The binder covers a patch of a flavodoxin family protein from Planctomycetota that takes in an exposed strand, a largely nonpolar helix face, a basic helix and the N-terminal stretch of the chain. The binder is a 73-residue miniprotein. All structures and binding effects here are computed, not measured, and may be mistaken.

Target sequence: MKIGRGHWSGWILLCLMGWTTLIAAAEPSANAASDAPQAQVLIVYYSLQGNTQQMAEAVAEGVARVDGVTARLRRVEDCTREDLQAADGLILGCPTYFASIPGTMKLAMDDWNWKWKVDFTNKVGGAFATGGGQTGGKEHTVISLLLFMLSNRMIVAGPLYESVERGTEWGEMGSSAMTGPLDPGVSDGQRDAARRLGERIARLTRKMKDAP

Starting binder: GRKKTITIYIGLDDDGDLLIRAEFYDEFDLPMDDVDMGVFESLLLSALSKVYSDPDREDLVGDFVAFTLEYES

At the start, the binder's second strand pairs with the target's backbone through L18 and I20, which hydrogen bond to G158 and V156. Its helix lies against the target's L147, L150 and S151, and its D15 and D17 form salt bridges with the target's K207 and R200. Its third strand runs along the target's N-terminus. Each design is made from the incumbent, the best so far, and compared with it. Mutations are always in the binder.

L12->I with D63->N, against the target: predicted favorable. In the first strand, L12 makes a backbone hydrogen bond to the target's W8, whereas I12 packs on the target's Y161. In the third strand, N63 gives up the aspartate's salt bridge to the target's R5 and its hydrogen bonds to H7 and W8, and only brushes that segment. The binder's D13 gains a salt bridge to the target's K207. Isoleucine's branched side chain suits a strand, but this design cannot divide the credit. Both mutations enter the incumbent.

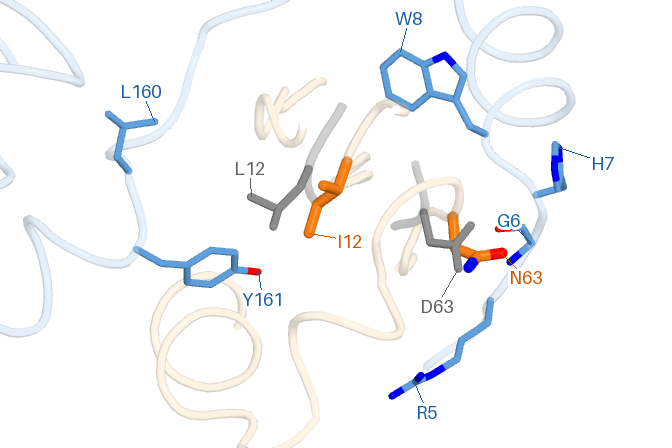
L12->I and D63->N with the target's R5 to W8, L160 and Y161; old side chains are gray, new ones orange and target residues blue. Here and below, any dashes link polar atoms that lie close in one sampled model; only those that persist from model to model count as bonds in the text.

Grafting Y9->S and E70->D onto the incumbent is predicted to loosen its grip greatly. Y9, in the first strand, rests on the target's W11 and L14, while E70, in the third, only grazes K2. The variant cannot be placed on the target with confidence. Losing an aromatic ring from a greasy contact is the likelier cause, though neither mutation is tested alone.

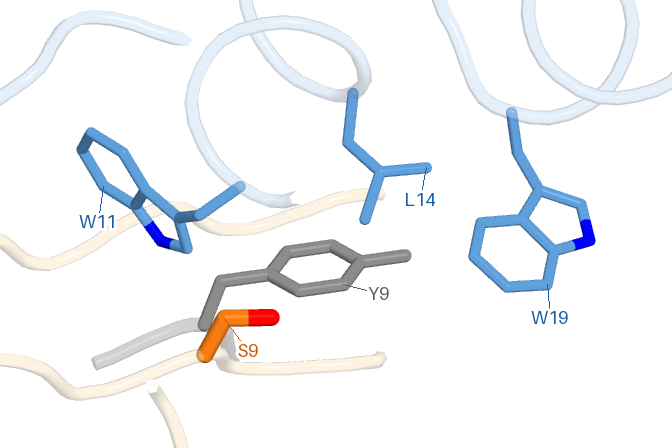
Y9->S, laid onto the incumbent's pose, with the target's W11, L14 and W19.

F40->L on the target: probable improvement, by prediction. This helix position moves from packing on the target's L147 and L150 to packing on L147 and S151. The binder's D17 gains a salt bridge to the target's R203, and its M32 a backbone hydrogen bond to R153. Leucine stays nonpolar with less bulk, which may let the surrounding surfaces settle together. L40 is carried forward.

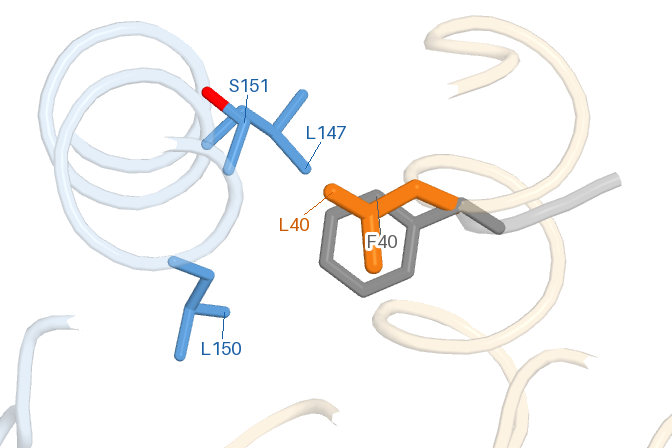
F40->L with the target's L147, L150 and S151.

In the I12->L variant, predicted recognition of the target is poorer than in the incumbent. I12, which now packs on the target's L160, gives way to a leucine that returns to the backbone hydrogen bond with W8. The binder's D17 and D33 lose their salt bridges to the target's R203 and R153. This reversal isolates position 12 and suggests that isoleucine's shape contributes in its own right. I12 stays.

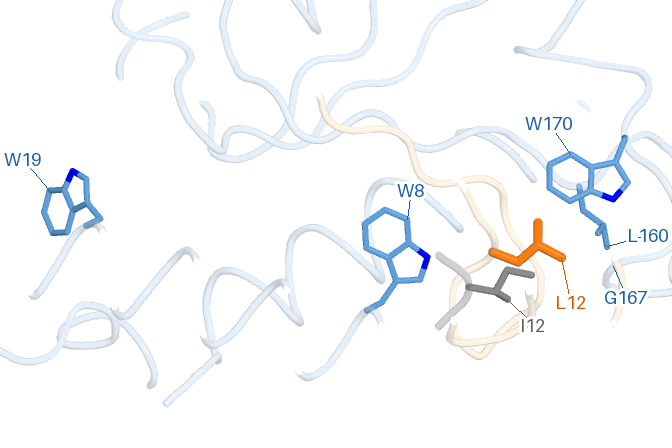
I12->L with the target's W8, W19, L160, G167 and W170.

Owing to D59->K and F64->P, the modelled complex weakens. Loop position 59 has no lasting target contact with either side chain. F64, in the third strand, pairs its backbone with the target's G6 and packs along G6, H7 and W8. P64 lies against the target's W19 instead, the binder shifts, and several contacts with the target's R153 go. Proline lacks both the aromatic ring and a backbone NH, so it is the natural suspect, but the charge reversal may also matter.

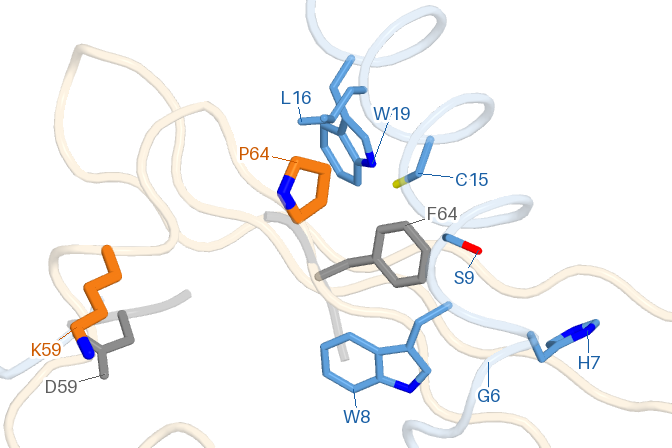
F64->P and D59->K with the target's G6 to S9, C15, L16 and W19.

Should L69->S be adopted, the target is expected to be held about equally tightly. Leucine and serine alike make only glancing contact with the target's M1, so this third-strand side chain seems to contribute little. The salt bridge from the binder's D33 to the target's R153 disappears at no evident cost. The incumbent keeps L69.

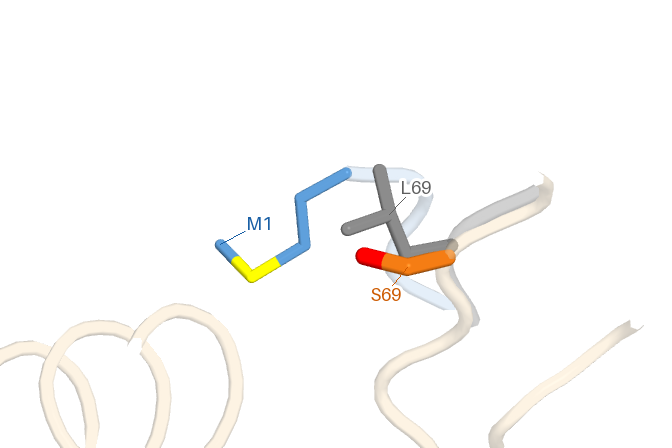
L69->S with the target's M1.

L45->P against the target: predicted strongly unfavorable. L45 only skims the target's I143, and P45 has no persistent contact. So small a loss hardly explains the result. More probably, proline disrupts the hydrogen bonding of the binder's helix, with effects further off: the binder's D17 stops packing on the target's R200, and its F24 on R153.

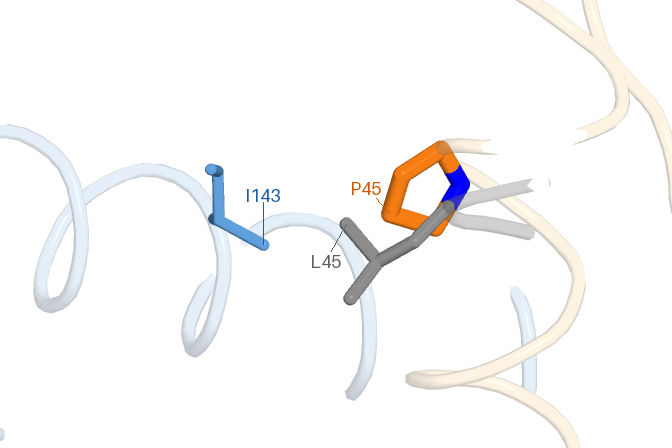
L45->P with the target's I143.

Grafting R57->P and F64->P onto the incumbent loosens its modelled grip. Loop residue 57 exchanges the target's W170 for Y161. P64 keeps a backbone hydrogen bond with the target's G6 and touches W8, but no longer packs on G6 or H7. New backbone hydrogen bonds from the binder's V51 and D54 to the target's Y161 do not compensate. Both designs containing P64 fall behind, which points to the missing ring without isolating it.

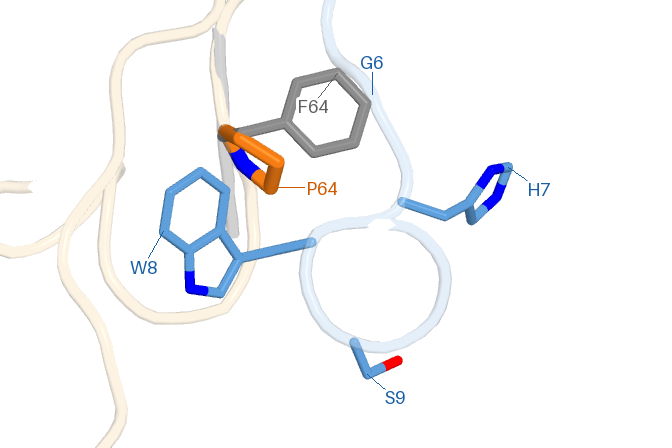
F64->P with the target's G6, H7, W8 and S9.

I12->L with D29->G on the target: probable impairment, as computed. Leucine again trades packing on the target's L160 for the backbone hydrogen bond to W8. The binder also loses the salt bridge from D13 to the target's K207, and the packing of L43 and K50 on M1. Loop position 29 makes no sustained contact before or after. Leucine alone already does worse, so the glycine need not be to blame.

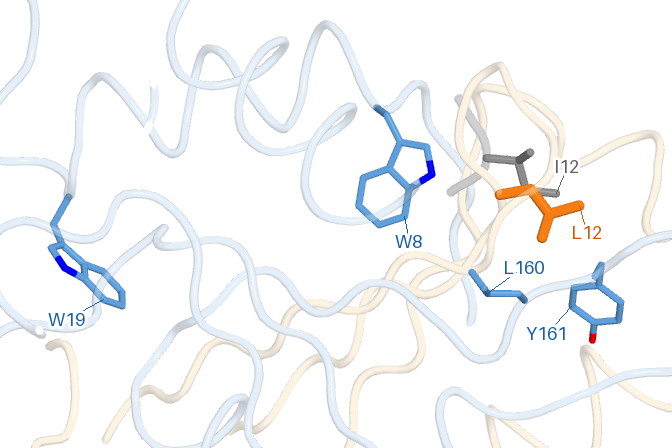
I12->L with the target's W8, W19, L160 and Y161.

In the L60->N variant, predicted recognition is far poorer than in the incumbent. L60 sits in a loop with only a marginal contact to the target's R5, yet the asparagine leaves no reliable bound arrangement. The contacts do not explain this. The leucine may support the binder's own fold in a way a polar residue cannot.

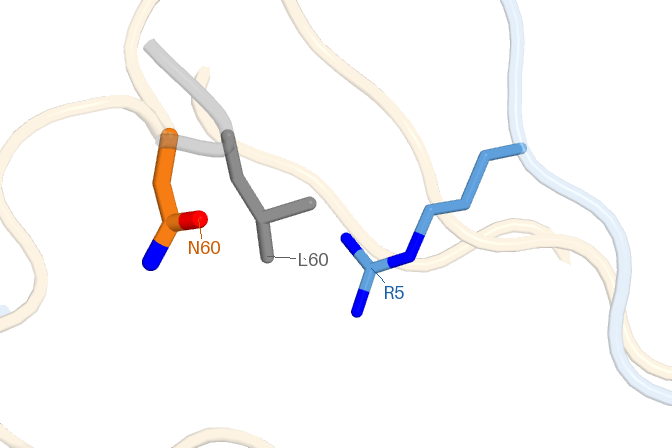
L60->N, laid onto the incumbent's pose, with the target's R5.

Owing to E41->P, the complex is predicted to weaken. Both residues pack on the target's L147, but the binder's M37, a helical turn away, loses its own contact with that leucine. A rigid proline ring may distort the helix enough to spoil the neighbouring fit.

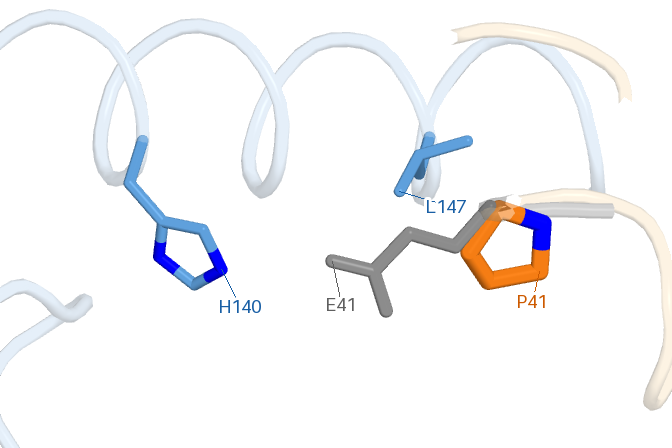
E41->P with the target's H140 and L147.

Should E41->F and G62->W be adopted, the target is expected to be held far more weakly. E41 lies on the target's L147, and G62, in the third strand, sits at the fringe of W8. With both replaced by large aromatics, the binder finds no convincing placement. Crowding is plausible at either site, and the two cannot be separated here.

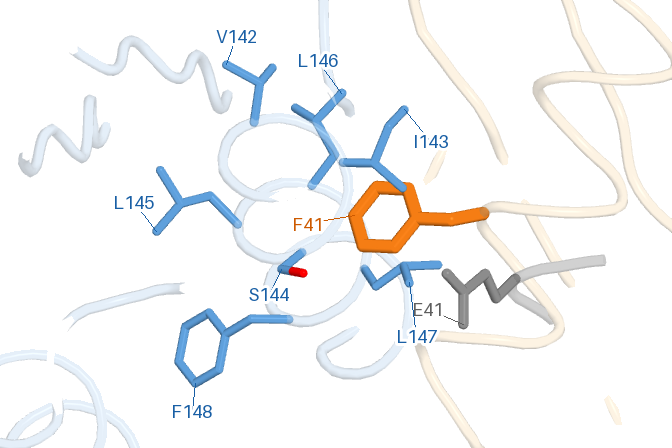
E41->F, laid onto the incumbent's pose, with the target's V142 to F148.

A22->M against the target: predicted strongly unfavorable. This second-strand residue packs on the target's L150 both before and after, so the longer side chain finds no new partner. Meanwhile the binder's V35 comes off the target's S151. The space may fit only a small side chain, with methionine wedging the surfaces apart.

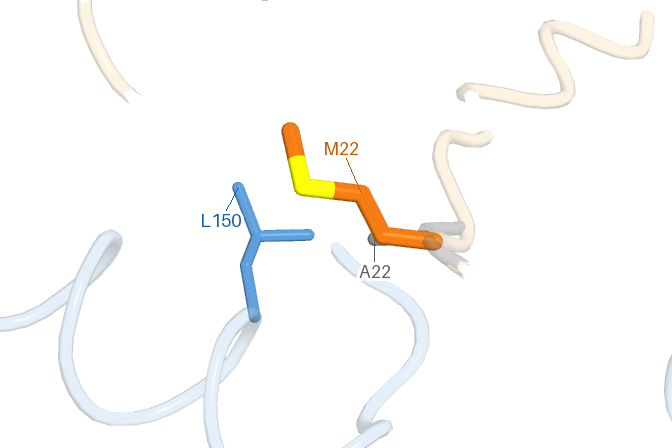
A22->M with the target's L150.

Grafting E41->Y onto the incumbent sharply loosens its predicted grip. Tyrosine keeps the contact with the target's L147, adds packing on H140 and I143, and hydrogen bonds to H140. The added contacts would suggest a gain and do not account for the outcome. Proline, tyrosine and, in a pair, phenylalanine all do worse here, so the site may need a flexible side chain that can lie on L147 and turn its charge to water.

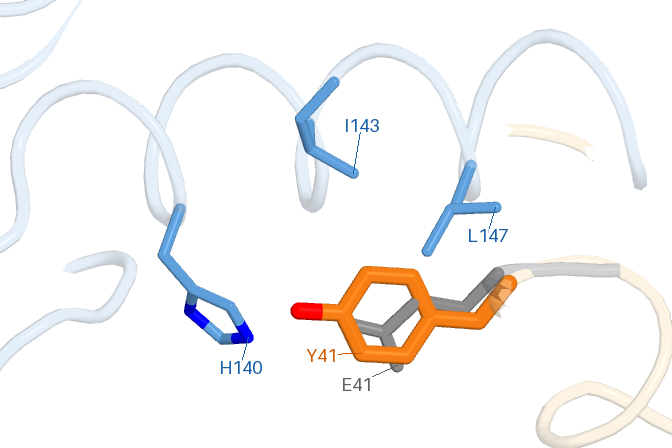
E41->Y with the target's H140, I143 and L147.

F64->G on the target: probable severe impairment, by prediction. The packing on the target's G6, H7 and W8 goes, as does the pairing with G6, leaving a backbone hydrogen bond to W8. The binder shifts, and its R21 loses hold of the target's R153. This single mutation shows that the position matters. Glycine and proline both lack the ring and both form strands poorly, so either shortcoming could be responsible.

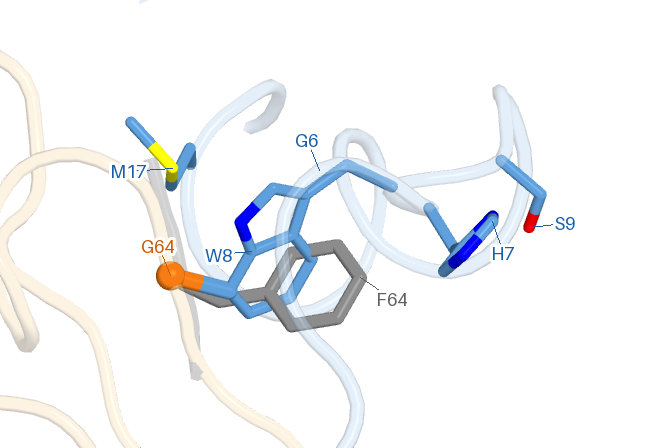
F64->G with the target's G6 to S9 and M17.

In the D13->T variant, predicted recognition is improved over the incumbent. The first-strand aspartate's salt bridge to the target's K207 is lost, and threonine makes only light contact with L204. The contacts alone do not explain the gain. Threonine favors strands more than aspartate does, and it may ease repulsion beside the binder's D15 and D17. T13 is carried forward.

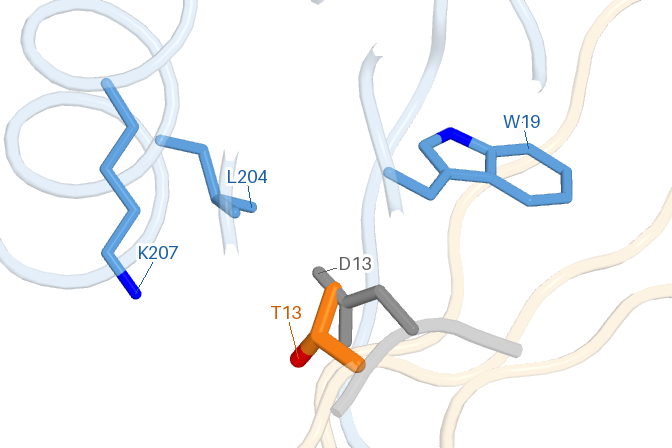
D13->T with the target's W19, L204 and K207.

Owing to D17->Q, the modelled complex weakens greatly. D17, in the second strand, forms salt bridges with the target's R200 and R203 and packs on R200 and L204. Neutral glutamine packs on A157 and R200 but cannot make the ion pairs. The binder shifts, losing the contacts of its I12 with the target's L160, D15 with R203, and I20's packing on V156. The negative charge appears to hold this part of the interface in register.

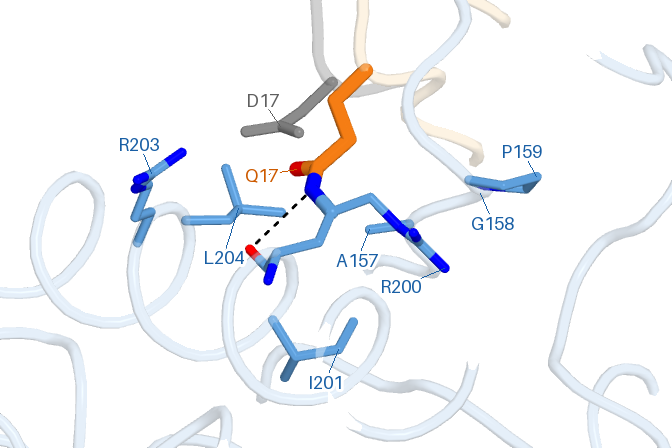
D17->Q with the target's A157 to P159, R200, I201, R203 and L204.

The best design overall carries L12->I, D13->T, F40->L and D63->N. Its predicted binding is far better than that of the start, and its interface is modelled with confidence.

Final binder: GRKKTITIYIGITDDGDLLIRAEFYDEFDLPMDDVDMGVLESLLLSALSKVYSDPDREDLVGNFVAFTLEYES

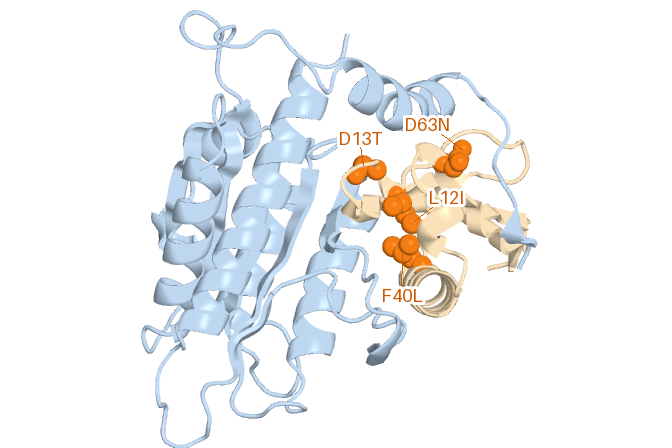
The whole final complex, with the target pale blue, the binder pale orange and the side chains that differ from the start as orange spheres.

For this target, the predictions favor a binder strand paired with the target's V156 and G158, through I20 and L18, with acidic residues beside it. The binder's D17 meets the target's R200 and R203, and its D15 meets R203 and K207. Not every salt bridge pays, since position 13 does better as threonine. Next to it, isoleucine is preferred to leucine at 12, against the target's L160.

Over the target's L147, L150 and S151, the predictions favor modest side chains on the binder: alanine at 22, leucine at 40 and flexible glutamate at 41. They also favor keeping the binder's F64, which ends up against the target's G6 and W19, and its L60, despite little direct contact. Y9 is probably worth keeping, while position 69 tolerates serine. The changes they count against are extra bulk at 22 or 41, proline in the binder's helix, glycine and probably proline at 64, and removal of the charge at 17.